The target was a type III effector protein from Enterobacteriaceae.

Target sequence: MLDLANLSGARDAQLERKVYFNEKMIKLNDNDEKEKVKIENDIKKIDKKIEEIDNAIWDLSSETERFKIKFQQENTLNDVVQSISSWLKENQNMVKAIKKIDTE

Starting minibinder sequence: SSPAAMQNLTPGEERAEFRKFVPEAIRLFRAHGLEVTRRQARVTFEGYVEFAKKFPEEGVTSEEFIIKVAEAVLAQ

Co-folded model of the target and the binder:
């Protein structure tokens, strides 16, 4: 349904709304306590929405769904480490692991 | 970081732990002659989180885990 581009756009829209409400807050005088509280509540809702969007971006960007299934079957540190190291070696479309440290 | 820090993480808390993990991962991989991307660091981190959630009693720190992964990469 949503992808990273759509989530990024939604996040930008919320940031723009936050700027609007912060500017509105600055224009209030000190006697407008009820309106200040209302704007503060609106900003809290915006921050909560941004957090939800950031959590969705984090979850959508995860590479490890396959590892979660595999980790249910793995019972040792070495098994988990080998699974990760094999992934690092096999994913050559990333910045590749650099040569061993034996240069002395 | 320790296994206790990895228990019951919200996604926001997980992001915060990853931000702490990245410079340690880059430094420790470099100590073994390996350059890693942020994407590779995230895979390593997510593996550590899952291991630390399942076996907290083993007491394996994130630093120990990173070193073990680096050693395994070099052994291949």
């Amino acid at each position: 349904m949503l992808d990273l581009a759509n989530l990024s756009g939604a996040r930008d829209a919320q940031l723009e709304r936050k700027v609007y409400f912060n500017e509105k807050m600055i224009k209030l005088n000190d006697n407008d306590e009820k309106e200040k509280v209302k704007i503060e509540n609106d900003i809290k809702k915006i921050d909560k929405k941004i957090e939800e969007i950031d959590n969705a971006i984090w979850d959508l960007s995860s590479e490890t769904e396959r590892f979660k299934i595999k980790f249910q079957q793995e019972n040792t540190l070495n098994d988990v480490v080998q699974s990760i190291s094999s992934w690092l070696k096999e994913n050559q479309n990333m910045v590749k692991a650099i040569k061993k440290i034996d240069t002395e | 970081s320790s296994p206790a820090a990895m228990q019951n993480l919200t996604p926001g808390e997980e992001r915060a732990e990853f931000r702490k993990f990245v410079p340690e991962a880059i430094r420790l991989f470099r100590a073994h002659g390996l350059e890693v991307t942020r994407r590779q660091a995230r895979v390593t981190f997510e593996g550590y989180v899952e291991f630390a959630k399942k076996f907290p009693e083993e007491g394996v720190t994130s630093e120990e885990f990173i070193i073990k992964v680096a050693e395994a990469v070099l052994a291949q």

All structures and binding effects here were computed rather than measured, and may be mistaken.

## Variant 1: E35P and R38E

The E35P/R38E variant's predicted grip on the target was tighter than before. In a binder loop, E35 had rested against target I98, whereas P35 only grazed M94. Position 38, in the second helix, made no lasting contact as either residue, and the first helix lost contacts with target N55 and W58. Proline may have stiffened the loop, but the contacts did not explain the gain. Both swaps entered the running best.

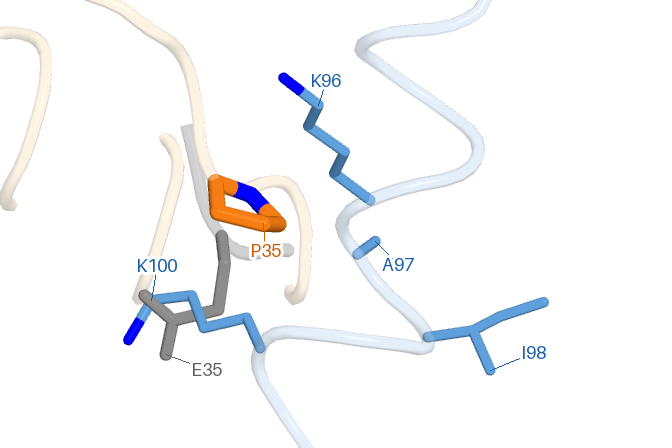
E35P near target A97 and I98, with the old side chain gray, the new one orange and target residues blue. Only one of the repeated predictions is pictured each time, with dashes for its possible hydrogen bonds; the discussion ignores those that don't recur across predictions.

## Variant 2: R30K and K54E

Computed scoring placed R30K/K54E far below the running best, with no reliable bound structure. Binder R30 had lacked a stable contact, but K54, in the second helix, had hydrogen-bonded to the backbone of target F71, Q72 and E74. Glutamate cannot donate hydrogen bonds to backbone carbonyls, making K54E the likelier cause.

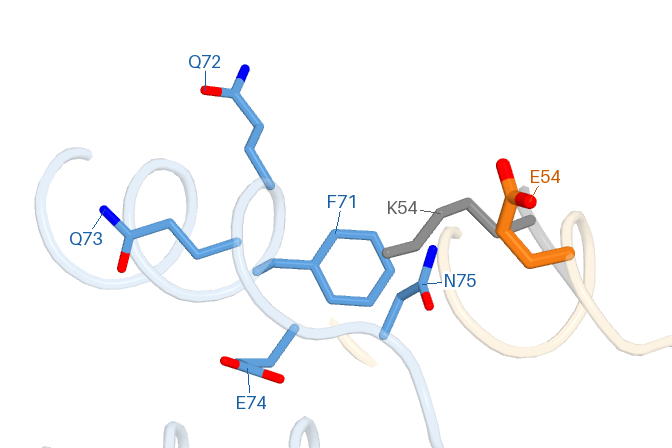
K54E beside target residues F71 to N75.

## Variant 3: K68R and V69I

With K68R and V69I, recognition of the target was predicted to deteriorate. In the binder's third helix, K68 had lain against target L77 and V81, while R68 kept only V81. I69 met the same V81, I84 and S85 as valine had. The larger side chains thus reached nothing new, though neither could be blamed individually.

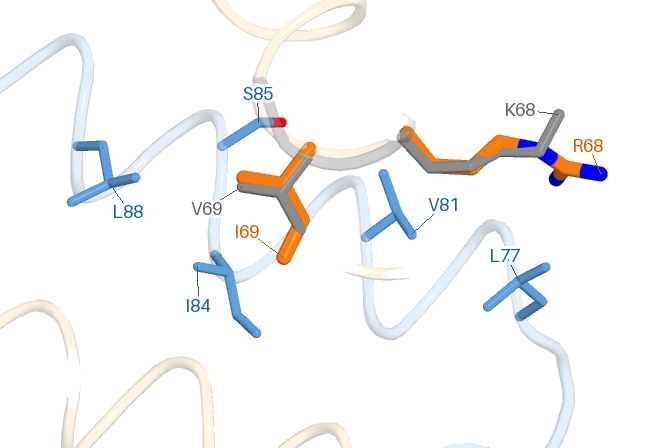
K68R and V69I near target L77, V81 and I84, with the old binder laid onto the new pose.

## Variant 4: E46T

Calculations indicated that E46T favored complex formation. In the binder's second helix, E46 had touched target T64 and F71, whereas T46 sat against F67, K68 and F71. A small, uncharged side chain probably suited this aromatic patch better than a carboxylate, which is costly to remove from water. Although binder K54 lost its hydrogen bond to the target F71 backbone, T46 was carried forward.

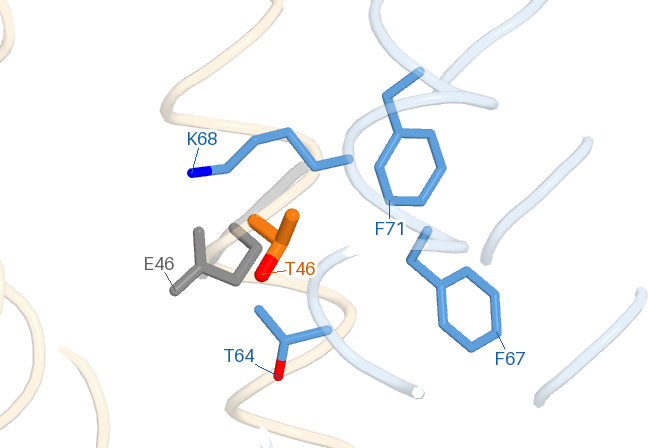
E46T among target T64, F67, K68 and F71.

## Variant 5: R42W and V69T

Variant R42W/V69T gave a predicted loss of affinity. On the binder's second helix, W42 exchanged arginine's contact with target L4 for L2 and T64. V69 had touched target V81 and I84, but T69 kept only I84. Binder F51 and V60 gained contacts, yet placing a hydroxyl against a hydrophobic surface may have cost more, as may the bulky tryptophan.

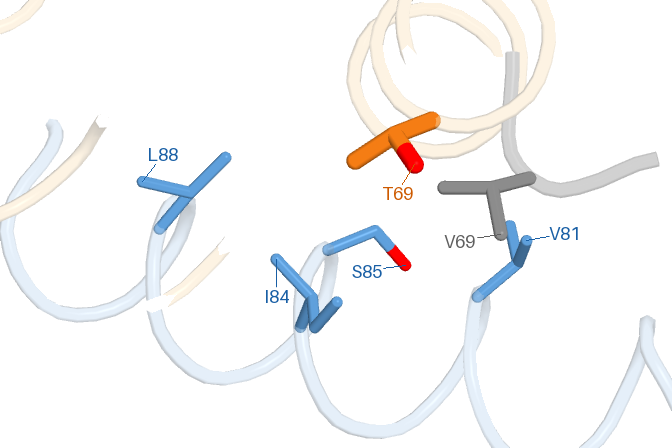
V69T facing target V81, I84, S85 and L88.

## Variant 6: T44I and F55H

The T44I/F55H variant's engagement with the target likely intensified. Binder position 44 only brushed target I84 and L88 before and after. In the loop following the second helix, F55 had leaned on target N75, while H55 hydrogen-bonded to its backbone, plausibly a better match for a polar loop. Binder K54 traded a bond to N75 for one to the F71 backbone, F29 and P35 gained contact with target M94, and Q76 lost its bond to target S85. Both swaps were kept, with their separate contributions unknown.

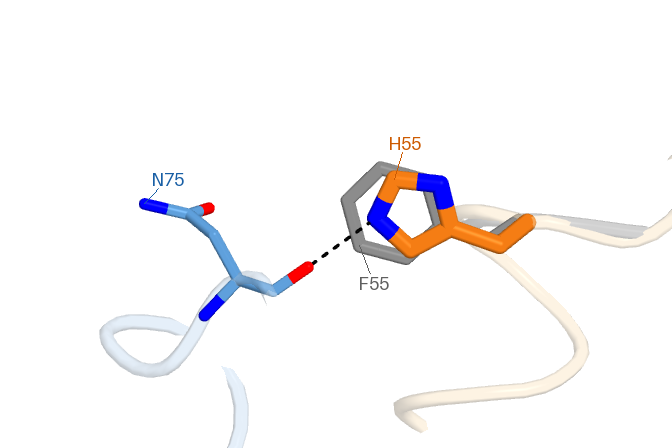
F55H beside target N75, with the old binder laid onto the new pose.

## Variant 7: F51L and Q76E

The F51L/Q76E variant's modelled grip was looser than before. In the binder's second helix, F51 had covered target T76 and L77, but L51 reached only L77. At the binder's C-terminus, E76 turned a simple contact with target K89 into a salt bridge, while V73 lost target I98. An exposed salt bridge often contributes little, and may not have repaid the lost packing.

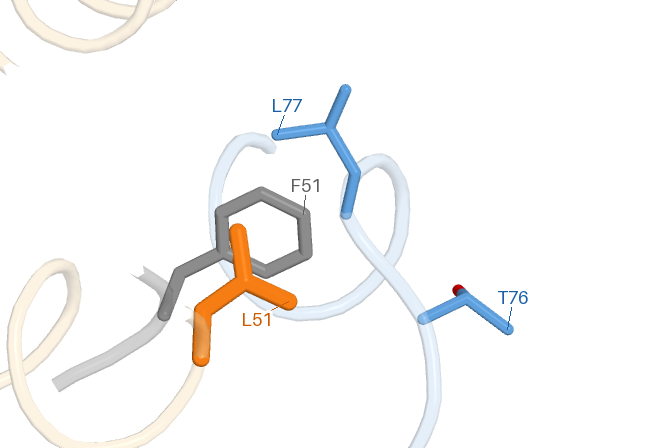
F51L beside target T76 and L77.

## Variant 8: R39E and E50I

Computed scoring put R39E/E50I below the running best. R39, in the binder's second helix, had formed a salt bridge with target E63 and lain against W87. E39 lost both and merely skimmed D3. I50 preserved glutamate's contacts with target K68, F71 and Q72, but could not hydrogen-bond to Q72. Each swap removed a polar interaction, and either could have mattered.

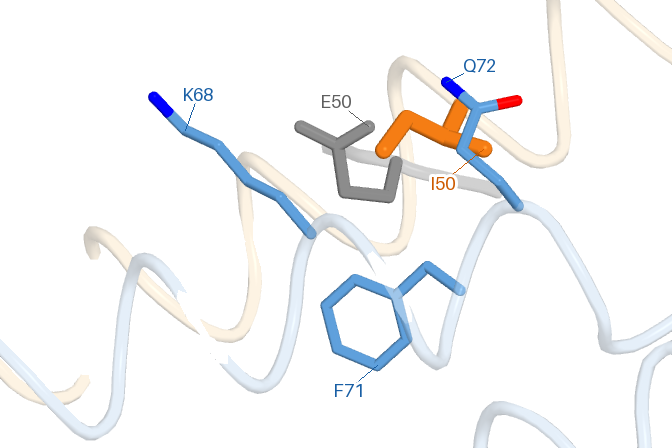
E50I next to target K68, F71 and Q72.

## Variant 9: T46E and V49A

Recognition of the target was expected to worsen with T46E and V49A. Restoring the binder's glutamate replaced contacts with target F67 and K68 by one with T64, retaining F71. Binder E50 and K54 also lost interactions with target Q72. Position 49 had no persistent contact either way, so the result supported the earlier preference for T46, although V49A was not tested alone.

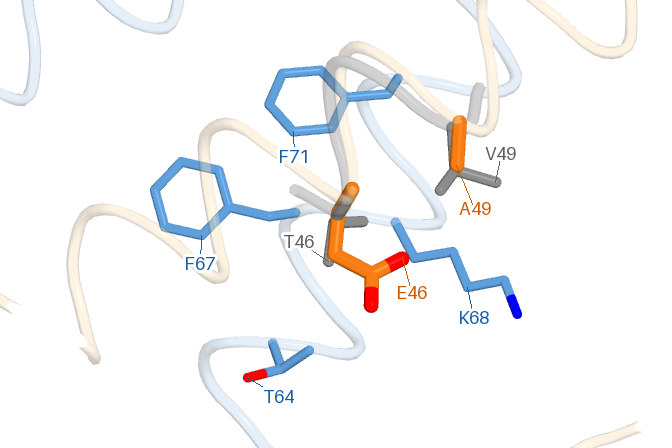
T46E and V49A near target T64, F67, K68 and F71.

## Variant 10: L34I and F51M

Calculations indicated that L34I/F51M disfavored complex formation. In the binder loop, L34 had touched target M94, but I34 did not. Binder F29 and P35 lost M94 too, and P35 lost A97. M51 retained target L77 while giving up T76. Binder I44 and Q76 gained interactions, but the loop's withdrawal from M94 may have outweighed them.

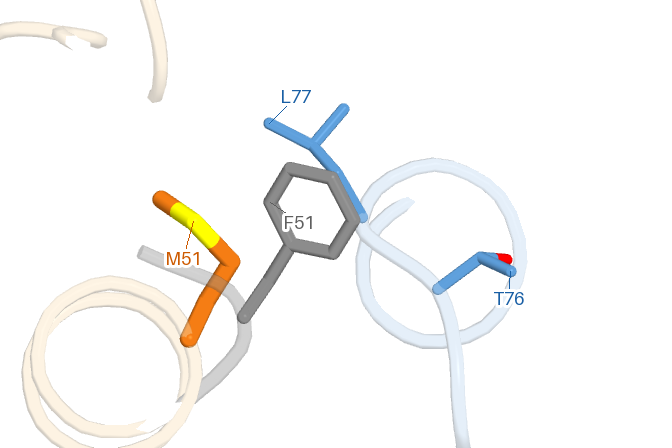
F51M beside target T76 and L77.

## Variant 11: F51I and E64Q

Variant F51I/E64Q brought a predicted gain in affinity. Binder I51 gave up target T76, kept L77 and added V80, which neither leucine nor methionine had reached. Its branched shape may have fitted these two aliphatic residues better. Binder E50 lost its hydrogen bond to target Q72. Position 64, in the third helix, made no regular contact, though removing its charge could have helped indirectly. Both swaps joined the running best.

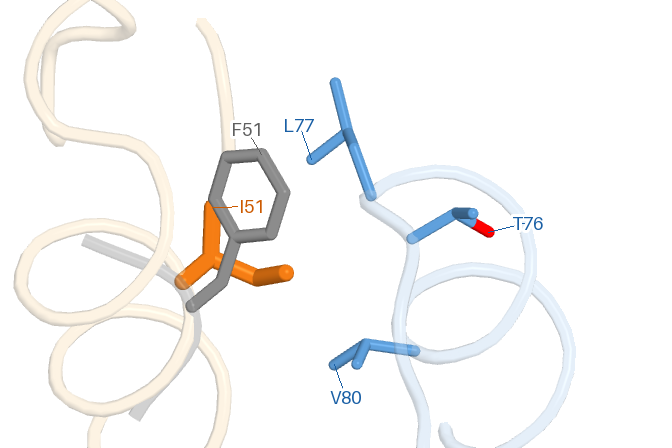
F51I with target T76, L77 and V80.

## Variant 12: V73Q

The V73Q variant's engagement with the target likely faded sharply. Near the end of the binder's third helix, V73 had nestled among target S85, L88, M94 and I98. Q73 retained L88 and made a backbone hydrogen bond to S85, but lost M94 and I98. Binder F29 and L34 also left M94. Despite further hydrogen bonds to S85 from binder A72 and Q76, the longer, polar side chain apparently disrupted an important hydrophobic cluster.

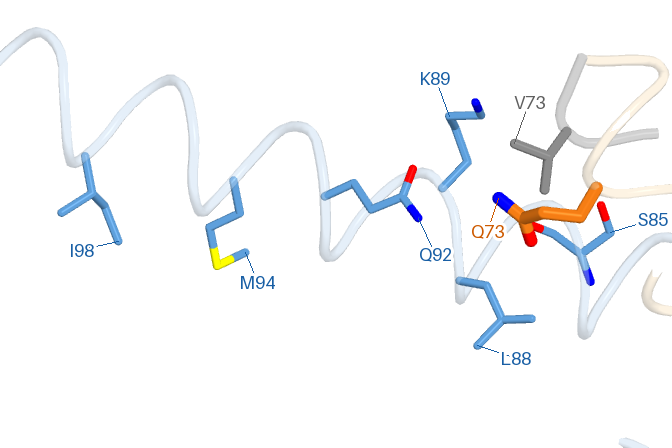
V73Q among target S85, L88, M94 and I98.

## Variant 13: R15K and F18Y

The R15K/F18Y variant's predicted hold on the target was weaker than before. In the binder's first helix, R15 had formed a salt bridge with target D54, whereas K15 found no lasting partner. F18 had lain against target W58, but Y18 touched D3 instead, and binder E38 also came near that like-charged aspartate. Two conservative swaps had thus each removed an interaction.

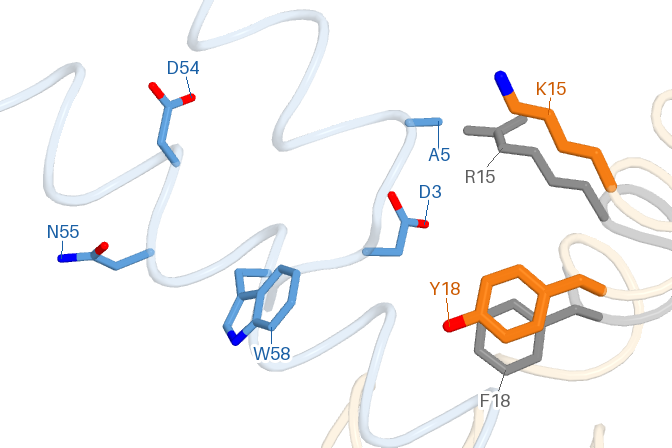
R15K and F18Y near target D3, D54 and W58.

## Variant 14: G12A and K68R

Computed scoring placed G12A/K68R about level with the running best, and neither swap was kept. In the binder's first helix, G12 had only grazed target E51 and N55, and A12 made no stable contact. Binder R68 touched target L77, N78 and V81 lightly, where lysine had sat against L77 and V81. Arginine appeared tolerable, hinting that V69I had contributed to the decline in variant 3.

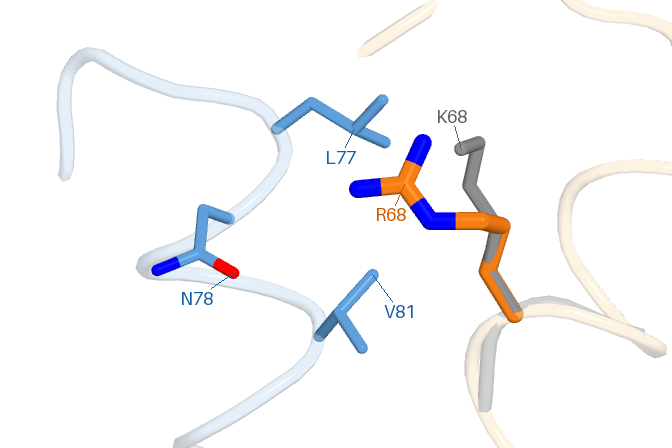
K68R near target L77, N78 and V81.

## Variant 15: K68F

With K68F, recognition of the target was predicted to deteriorate severely. Binder K68 had contacted the hydrophobic target residues L77 and V81, yet phenylalanine yielded no trustworthy pose, so its contacts could not be read. The position may have needed a flexible chain with a charged tip able to reach water, which both lysine and arginine offer.

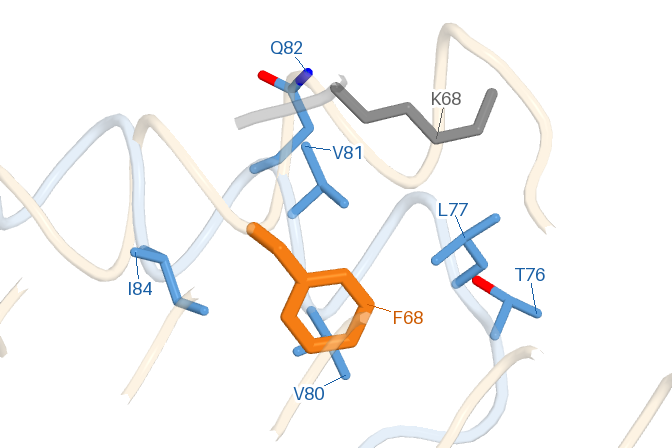
K68F near target L77, V80 and V81, with the variant laid onto the earlier design's pose.

## Variant 16: L34F and E50Q

Calculations indicated that L34F/E50Q strongly disfavored complex formation. Binder F34 left target M94 for L88 and Q92, F29 and P35 lost M94, and Q50 kept target F71 but not Q72. New contacts around target S85 and L88 did not compensate. As with isoleucine, replacing L34 accompanied a retreat from M94, suggesting that leucine's shape mattered, although both variants carried a second swap.

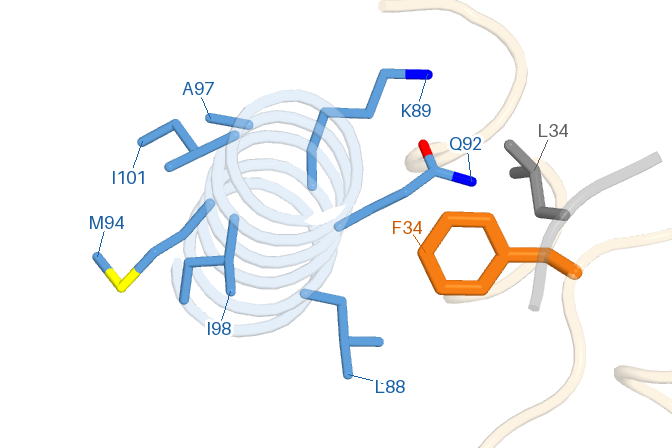
L34F near target L88, Q92 and M94.

## Variant 17: R39Y and L74A

Variant R39Y/L74A gave a large predicted loss of affinity. Binder Y39 kept target W87 and added L60, but replaced the E63 salt bridge with a hydrogen bond. In the third helix, L74 had brushed target I101, and A74 lost even that. Binder F29 and L34 again left target M94. Either the missing charge or weaker support for that cluster could have been responsible.

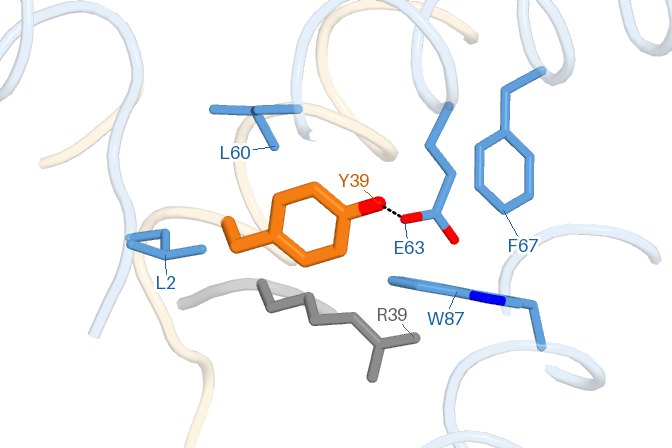
R39Y among target L60, E63 and W87.

## Variant 18: Q40I and T46M

The Q40I/T46M variant's engagement with the target likely weakened greatly. In the binder's second helix, I40 touched target W87 and L88 just as glutamine had. M46 added target T64 and F67 to threonine's K68 and F71, while binder F29 lost target M94 and P35 lost N93. The local contacts did not explain so large a decline, though the longer methionine may have displaced the helix.

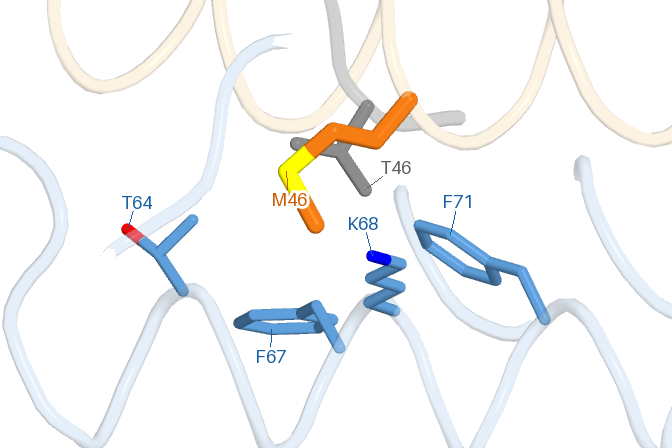
T46M among target T64, F67, K68 and F71.

## Variant 19: R39Q and K54R

The R39Q/K54R variant's computed grip was looser than before. Binder R54 preserved lysine's hydrogen bonds to the backbone of target F71, Q72 and E74, and added contact with Q72. Q39 hydrogen-bonded to target E63 but lost the salt bridge and W87. This pointed to R39Q, consistent with the declines in both other variants lacking R39.

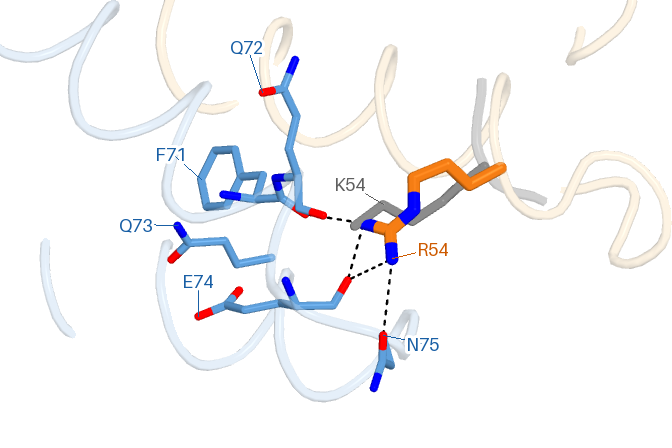
K54R beside target residues F71 to N75.

## The final design

Variant 11 was the best overall, with a confidently modelled interface and much stronger predicted binding than the start. It carried E35P, R38E, T44I, E46T, F51I, F55H and E64Q.

Final sequence: SSPAAMQNLTPGEERAEFRKFVPEAIRLFRAHGLPVTERQARVIFTGYVEIAKKHPEEGVTSEQFIIKVAEAVLAQ

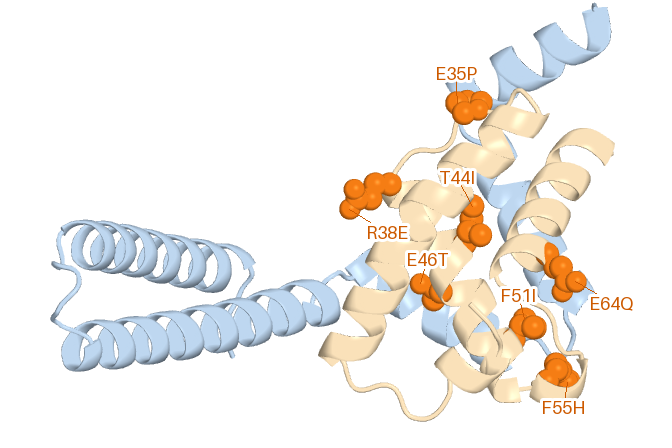
The final complex, with the target pale blue, the binder pale orange and side chains that differ from the start as orange spheres.

## What the target favored

The predictions favored a closely fitted hydrophobic interface. Binder F29, L34, P35 and V73 gathered around target M94, while I51, F65 and V69 covered the surface formed by target L77, V80, V81 and I84. Small, uncharged T46 suited the patch at target F71, and binder F18 and F45 lay against target W58.

Polar groups were favored where they had specific partners: binder R39 at target E63 and W87, R15 at D54, a positive hydrogen-bond donor at position 54 for the F71, Q72 and E74 backbone, and H55 at the N75 backbone. Binder position 68 accepted lysine or arginine.

The clearest swaps to avoid, each isolated by a variant, were glutamine at binder position 73, phenylalanine at 68 and a return to glutamate at 46. Paired swaps also argued against an acid at 54 and against replacing L34 or R39. Added bulk or new hydrogen bonds did not rescue predicted binding when the cluster around target M94 came apart.